Substitutions in a nanobody against an MpsC domain protein

The target is a Na+-translocating membrane potential-generating system MpsC domain-containing protein from Chloroflexota: MTKKTRSEMEDEFSKAMIRFEKDYFGRGSVEARTYILHDMILVRLRGILTPAEQTLAESREGMLMVKDTRRQLFETARPHLVEMVRQITGARMISLHSDMSTSSGERIVVLIVDTNLSNPG

The starting nanobody is: QVQLVESGGGLVQAGGSLRLSCAASGSFSGAPYAGWYRQAPGKQRELVAVISSNGRTFYADSVEGRSTISSDNAKNTVYLQLSSLKPEDTAVYYCNAIVGYTSPRGPGGEYWGQGTQVTVSS

Modelled complex:
Amino acid sequence: MTKKTRSEMEDEFSKAMIRFEKDYFGRGSVEARTYILHDMILVRLRGILTPAEQTLAESREGMLMVKDTRRQLFETARPHLVEMVRQITGARMISLHSDMSTSSGERIVVLIVDTNLSNPG
Amino acid sequence: QVQLVESGGGLVQAGGSLRLSCAASGSFSGAPYAGWYRQAPGKQRELVAVISSNGRTFYADSVEGRSTISSDNAKNTVYLQLSSLKPEDTAVYYCNAIVGYTSPRGPGGEYWGQGTQVTVSS
Repeated sequence: MTKKTRSEMEDEFSKAMIRFEKDYFGRGSVEARTYILHDMILVRLRGILTPAEQTLAESREGMLMVKDTRRQLFETARPHLVEMVRQITGARMISLHSDMSTSSGERIVVLIVDTNLSNPG
Repeated sequence: QVQLVESGGGLVQAGGSLRLSCAASGSFSGAPYAGWYRQAPGKQRELVAVISSNGRTFYADSVEGRSTISSDNAKNTVYLQLSSLKPEDTAVYYCNAIVGYTSPRGPGGEYWGQGTQVTVSS
């Protein structure tokens, strides 16, 4: 029997999300923190802008372009996130919600799963 | 894998024009945006122009009004037309592209070319 604790799943998810950002966007400076709240996996990512994006984001118009582009890229990576949820938690991903702050270079990701992961009673 | 190769640089007199080309091995049709940056001797690399996959463009103030970025998806090529060139435009010009993840371990990420020299004489 190898059931993971909530804390172990959170740690694994944070590490997996850092690798995801590196593999997907080519950057290794990302910080991630994960909170599992019932059937929700919330991930806060920091430092996600590339050097090119940091330069572009110096204006409001450029920052909006980065946000739209990152949304499009994130959608292409959805199958990877589905598999990540399954492998770390054993649960099935129901829905994915994500947005990026145009002023801070942070991304919030919320993954809704089919199981209460924090304390199923 | 995506490889980016710049061409079209060279020596040009002030007031002249150049067209830079960036050809990709692989598809730009999946790239969210591509663009041009430049680096003059002793300076940091700076943005010149960017074009997004939906055709939106962005230009640095230093080249706005004197530059046009465009793409030809059939040739996997992005172009930068520079006109009214000034000695301060002298730099190595680099092509940049950001492409999406095509599989769990596909070639997503940020890519840069090796650069093409533009020298503007007075």

The site is mostly helical. It takes in the target's Asp23, Tyr24 and Phe25, a stretch from Thr50 to Leu56, and a helix face running from Glu61 to Leu73. The nanobody meets it with all three CDRs and with framework residues Tyr37, Leu47 and Trp112. Numbering is sequential along each chain and follows no antibody scheme.

All structures and binding outcomes here are computed predictions, not measurements. Each trial modifies the current lead, initially the starting nanobody, and is compared with it. Substitutions are always in the binder.

1. G109V and E110S alter neighbors in CDR3. Gly109 only grazes the target's Tyr24, Phe25 and Gly26, while Glu110 packs against target Thr50 and hydrogen-bonds to it and to the Ala52 backbone. The pair ranks lower and is dropped. No reliable pose emerges. Serine may be too short for those bonds, or valine may crowd the loop.

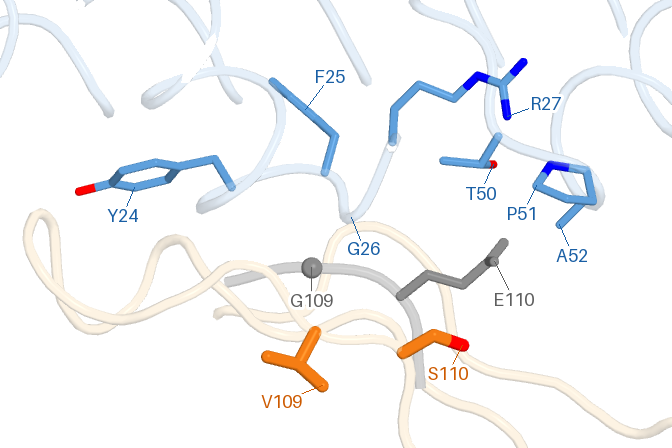
G109V and E110S near target Phe25, Thr50 and Ala52, with old side chains in gray, new ones in orange and target residues in blue. Each close-up shows one of several predicted models, with close polar atoms joined by dashes; the text follows the consensus of the predictions, so the two can differ.

2. Y33R replaces a CDR1 tyrosine that hydrogen-bonds to the target's Glu53 and lies against Glu53, Leu56 and Thr69. Predicted binding is improved, and this becomes the current lead. Arg33 forms a salt bridge with Glu53, hydrogen-bonds to Thr69 and packs along Met65, while binder Ile98 picks up target Leu73. The likely advantage is a charged partner for the carboxylate, on a chain long enough to retain packing.

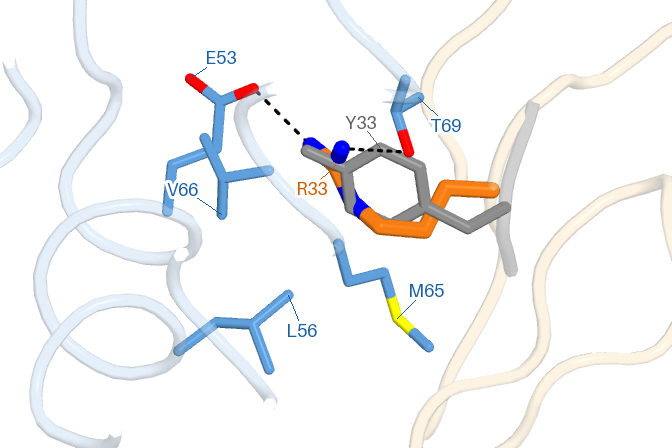
Y33R with target Glu53, Leu56, Met65 and Thr69.

3. P32A trims a CDR1 proline resting on target Thr69 and Leu73, and E110L removes the carboxylate bonded to target Thr50. The combination is computed to be strongly unfavorable and is discarded. Its placement on the target is too uncertain to read contacts from. Leucine's side chain cannot accept a hydrogen bond, which may matter, but either substitution could be responsible.

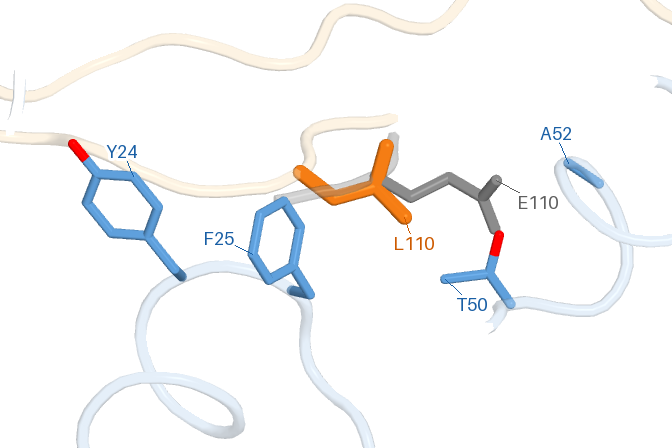
E110L with target Tyr24, Phe25, Thr50 and Ala52.

4. R105P changes a CDR3 arginine that has no persistent contact with the target. Predicted binding is essentially unchanged, so the lead stays. Proline makes no lasting contact either. Binder Phe58 loses target Met65, and binder Gly108 loses a backbone hydrogen bond to target Asp23, at no evident cost.

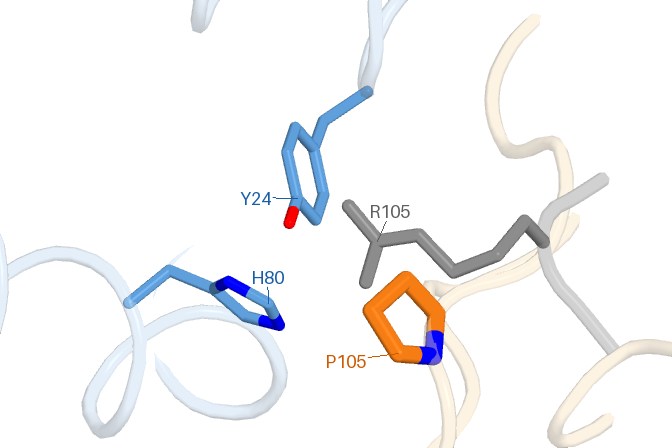
R105P with target Tyr24 and His80.

5. P32A now comes alone, removing the ring that sits on target Thr69 and Leu73. The design ranks level with the current lead and is not adopted. Ala32 keeps Leu73, and binder Arg33 adds contact with target Leu56. Since alanine is tolerated on this same lead, the large drop in trial 3 points to E110L, alone or in combination.

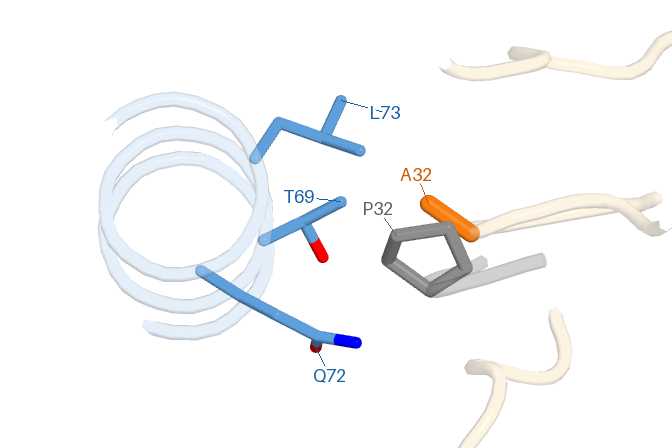
P32A with target Thr69, Gln72 and Leu73.

6. R33L removes the arginine paired with target Glu53, and F58Y adds a hydroxyl to a CDR2 ring lying across target Leu56, Ser59, Glu61, Gly62 and Met65. Predicted binding holds about steady, and neither is kept. Leu33 packs on Leu56 and Thr69, while Tyr58 hydrogen-bonds to Ser59. These contacts may offset the lost salt bridge, although the pair hides the individual effects.

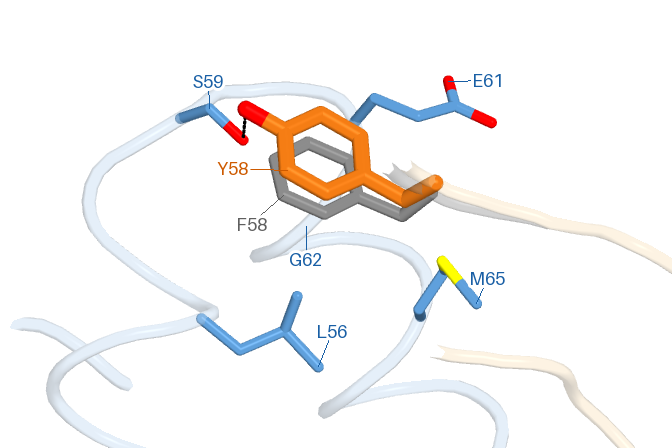
F58Y with target Leu56, Ser59, Glu61, Gly62 and Met65.

7. I98F and Y101R both fall in CDR3, where Ile98 touches target Leu73 and Tyr101 touches target Tyr24. The variant ranks higher and takes over as the current lead. Phe98 reaches Phe25 and Arg70 as well as Leu73, and Arg101 keeps Tyr24 while adding a salt bridge to Asp23. A larger ring plausibly fills a mostly hydrophobic patch better, and a positive charge suits the aspartate, but the credit cannot be divided.

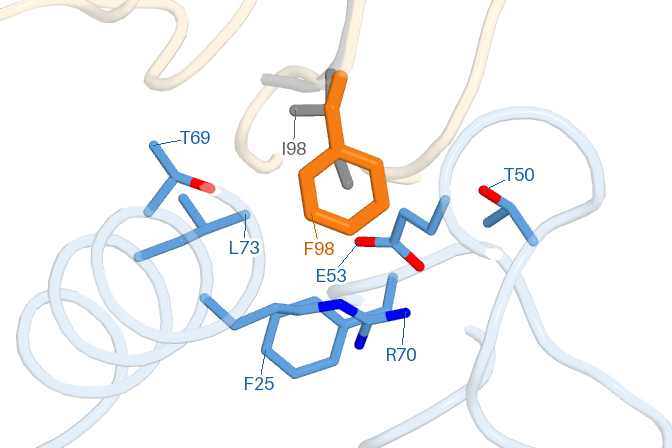
I98F with target Phe25, Thr50, Arg70 and Leu73.

8. S53R replaces a CDR2 serine hydrogen-bonded to target Gln72. G108L puts a side chain on a CDR3 glycine whose backbone bonds to the backbones of target Asp23 and Gly26. Predicted binding is reduced, and both are set aside. Arg53 finds no stable partner, Leu108 trades the backbone bonds for packing on Asp23, Tyr24 and Gly26, and binder Arg101 slips off Tyr24. Glycine may allow a close approach that leucine prevents, though the lost serine bond could also contribute.

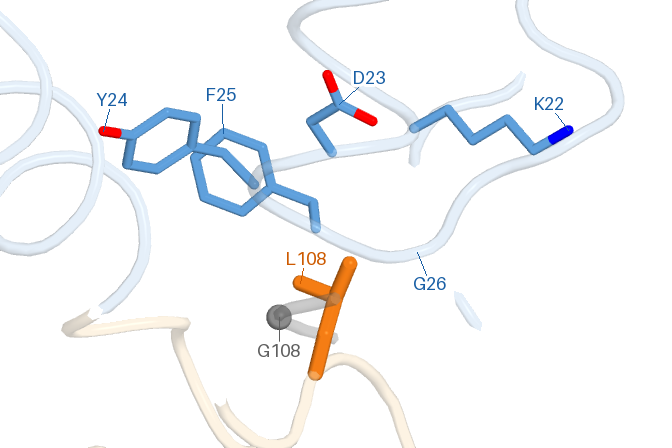
G108L with target Asp23, Tyr24 and Gly26.

9. R33Y restores tyrosine in place of the arginine paired with target Glu53, and F98L shrinks the ring that contacts target Phe25, Arg70 and Leu73. The design ranks far lower and is not retained. Tyr33 packs broadly and bonds to the backbone of target Val66, but Leu98 hardly reaches the target, and binder Gly108 loses both backbone bonds. Binder Arg56 gains a salt bridge to target Asp68, which apparently cannot compensate. Trial 2 already favored arginine over tyrosine, so F98L need not explain the whole drop.

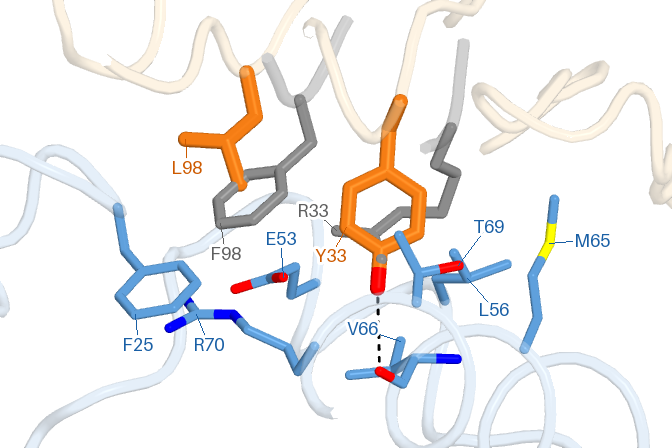
R33Y and F98L with target Phe25, Glu53, Val66 and Arg70.

10. N54R lengthens a CDR2 residue that makes no regular contact with the target. The ranking scarcely moves, and the substitution is left behind. Arg54 does form a salt bridge with target Asp68. An ion pair at the edge of a site may gain little over leaving both charges in water.

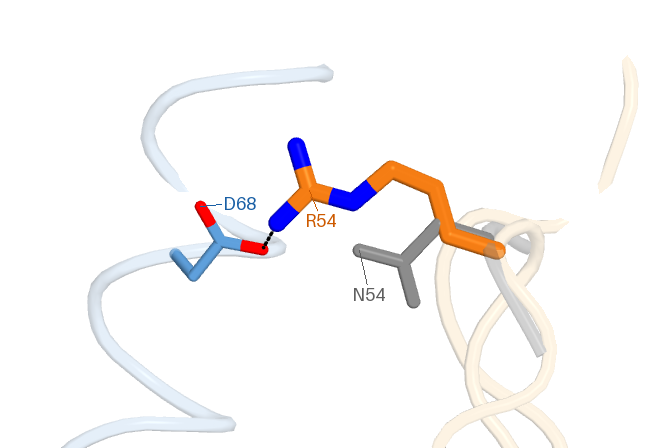
N54R with target Asp68.

11. R33L removes the partner of target Glu53, this time alongside E110D, which shortens the glutamate bonded to target Thr50. Predicted binding is sharply reduced, so the lead stands. Leu33 packs on Leu56 and Thr69, and Asp110 touches Thr50 without the hydrogen bond. Binder Ser53 and Gly108 also lose their bonds to the target. Because Leu33 was tolerated in trial 6, aspartate's shorter reach is a suspect, though the lead has changed since then.

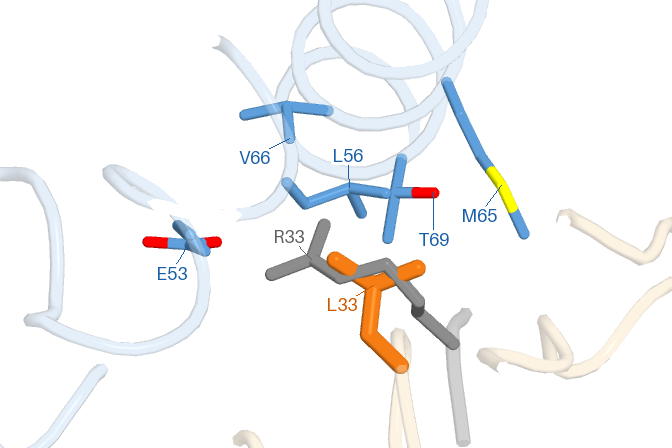
R33L with target Glu53, Leu56, Met65 and Thr69.

12. P32L replaces the proline on target Thr69 and Leu73, while G109F enlarges the glycine that brushes target Tyr24, Phe25 and Gly26. The pair is computed to be unfavorable and is dropped. Leu32 keeps the proline's partners, and Phe109 packs on Phe25 and Arg70, but binder Gly108 loses both backbone bonds. The added bulk may push this part of CDR3 out of position.

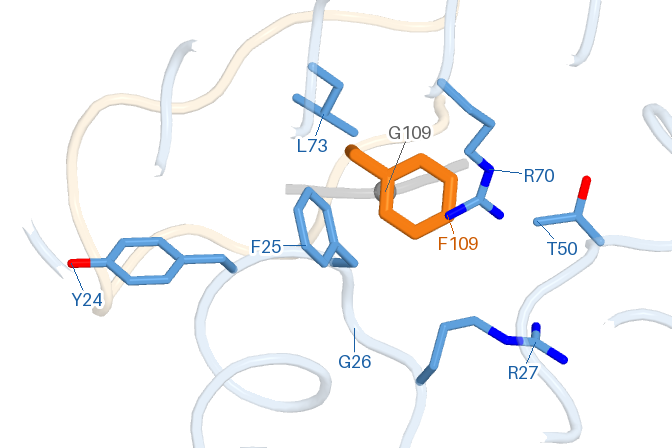
G109F with target Tyr24, Phe25, Gly26 and Arg70.

13. P32A again trims the proline against target Thr69 and Leu73, now with F58L, which removes the ring spanning target Leu56, Ser59, Glu61, Gly62 and Met65. This combination is computed to be favorable and becomes the current lead. Ala32 holds both of the proline's contacts, Leu58 retains only Glu61, and binder Ser52 gains target Met65. The contacts do not explain the gain. P32A was neutral on an earlier lead, which hints at F58L or a joint effect without settling the matter.

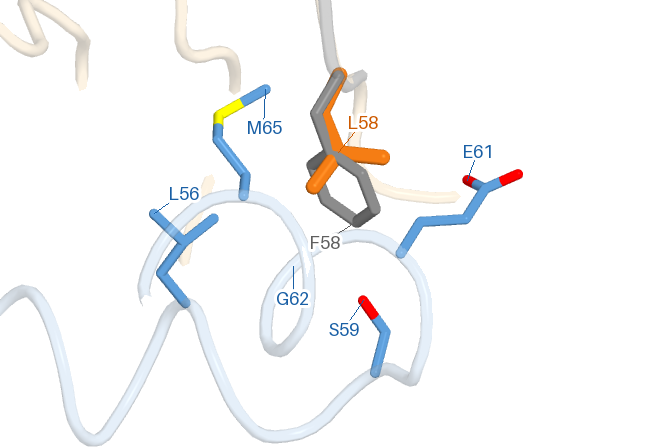
F58L with target Leu56, Ser59, Glu61, Gly62 and Met65.

14. N54R and R56K alter CDR2, where Asn54 skims target Asp68 and Gln72, and Arg56 skims target Glu61 and Met65. Predicted binding is about the same, and neither carries forward. Arg54 pairs with Asp68 and packs on Gln72, while Lys56 packs on Met65. As in trial 10, extra contact along this edge seems to add little.

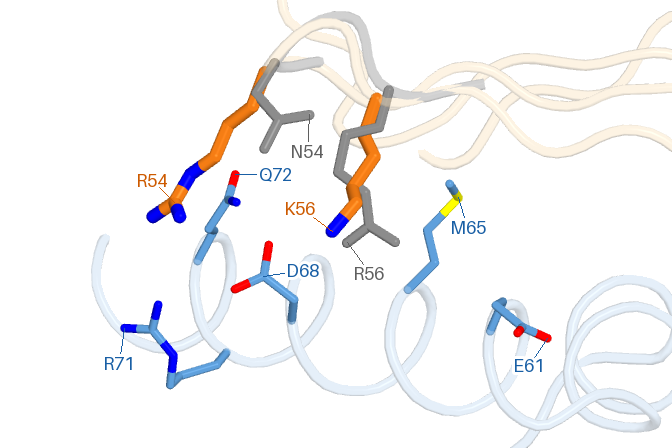
N54R and R56K with target Glu61, Met65, Asp68 and Gln72.

15. R33P replaces the arginine that bonds to target Glu53 and Thr69, and G109Y puts a ring on the glycine beside target Phe25. The result ranks far below the current lead and is discarded. Pro33 touches only Leu56 and Met65. Tyr109 packs on Phe25 and Gly26, but binder Phe98 loses Phe25, and binder Ala32 and Ser52 also shed contacts. The missing polar bonds and competition between rings for Phe25 could both contribute.

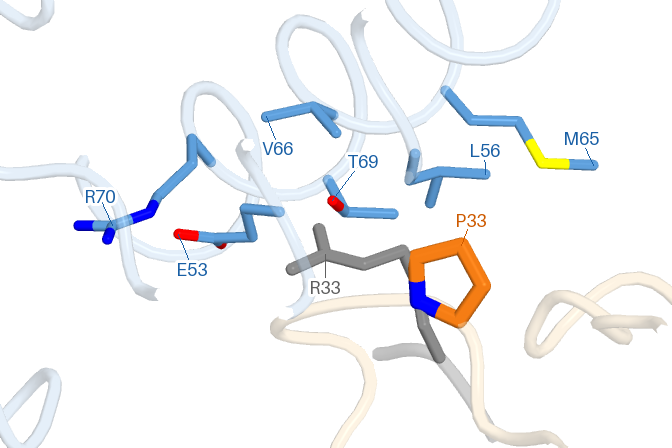
R33P with target Glu53, Leu56, Met65 and Thr69.

16. R33L removes the arginine bridging to target Glu53, and L58Y enlarges the leucine touching target Glu61. Predicted binding falls steeply, leaving the lead in place. Leu33 keeps only Thr69, although Tyr58 packs widely and hydrogen-bonds to Ser59. Binder Ser52 loses target Met65, and binder Glu110 stops packing on target Ala52. Leu33 with Tyr58 was neutral in trial 6, so its effect seems to depend on the background. Here it also overwrites one of the substitutions from trial 13.

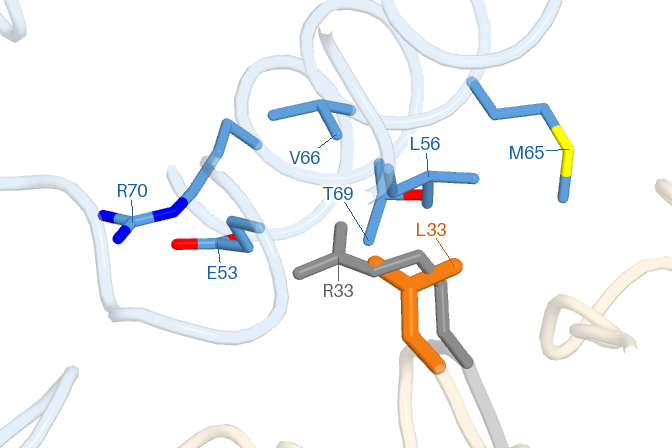
R33L with target Glu53, Leu56, Met65 and Thr69.

17. A34M enlarges a CDR1 alanine with no sustained target contact. The design ranks alongside the current lead and is not taken up. Met34 stays out of the interface too, which probably explains the indifference. Binder Phe98 loses a contact with target Thr50 without apparent penalty.

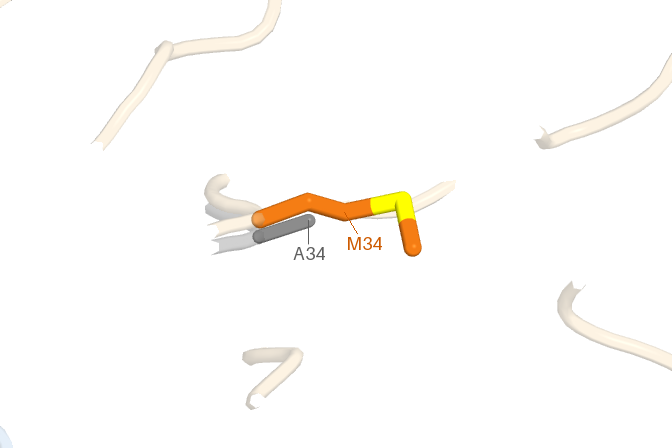
A34M, with no target residue close enough to be drawn.

18. S53R replaces a serine that now only grazes target Gln72, and L58V shortens the leucine on target Glu61. The pair is computed to be roughly neutral and is not kept. Arg53 again has no steady partner, Val58 packs on Leu56, Glu61, Gly62 and Met65, and binder Arg56 pairs with target Asp68. Tolerance of Arg53 here makes G108L the likelier cause of the drop in trial 8, although Ser53 still had its hydrogen bond then.

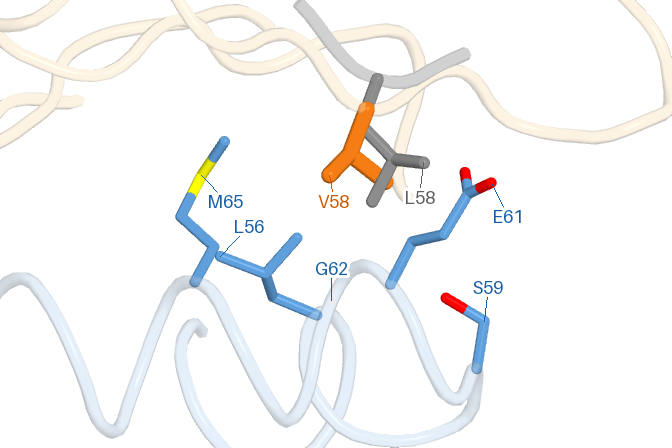
L58V with target Leu56, Glu61, Gly62 and Met65.

The best design overall comes from trial 13 and carries P32A, Y33R, F58L, I98F and Y101R. It ranks far above the starting nanobody, with moderate confidence in its predicted interface.

Its sequence is: QVQLVESGGGLVQAGGSLRLSCAASGSFSGAARAGWYRQAPGKQRELVAVISSNGRTLYADSVEGRSTISSDNAKNTVYLQLSSLKPEDTAVYYCNAFVGRTSPRGPGGEYWGQGTQVTVSS

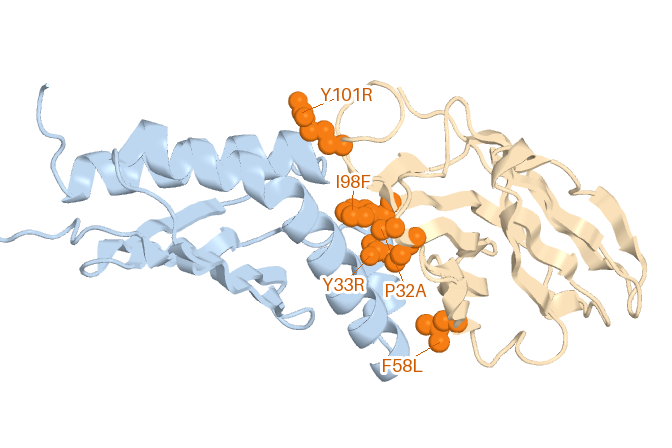
The whole final complex, with the target in pale blue, the binder in pale orange and side chains that differ from the start as orange spheres.

The predictions favor arginine at binder position 33, pairing with target Glu53 and bonding to Thr69. This is the only gain traced to a single substitution, and replacing it was costly in every pairing but one. They also favor, as a pair, phenylalanine at 98 against target Phe25, Arg70 and Leu73, and arginine at 101 against target Asp23. Alanine suffices at 32, and a modest aliphatic side chain serves at 58. Around these, binder Tyr37, Leu47, Val50 and Trp112 cover target Ala52, Thr55, Leu56 and Met65, though none was varied.

The predictions further favor leaving binder Gly108, Gly109 and Glu110 intact. The glycines appear to let the backbone lie close to target Asp23 and Gly26, while glutamate has the reach and polarity to bond to target Thr50 and Ala52. Every variant that added bulk at 108 or 109, or replaced Glu110, ranked lower, although each carried a second substitution. Little is predicted to come from the changes tried at binder positions 34 and 105, or from extra salt bridges to target Asp68.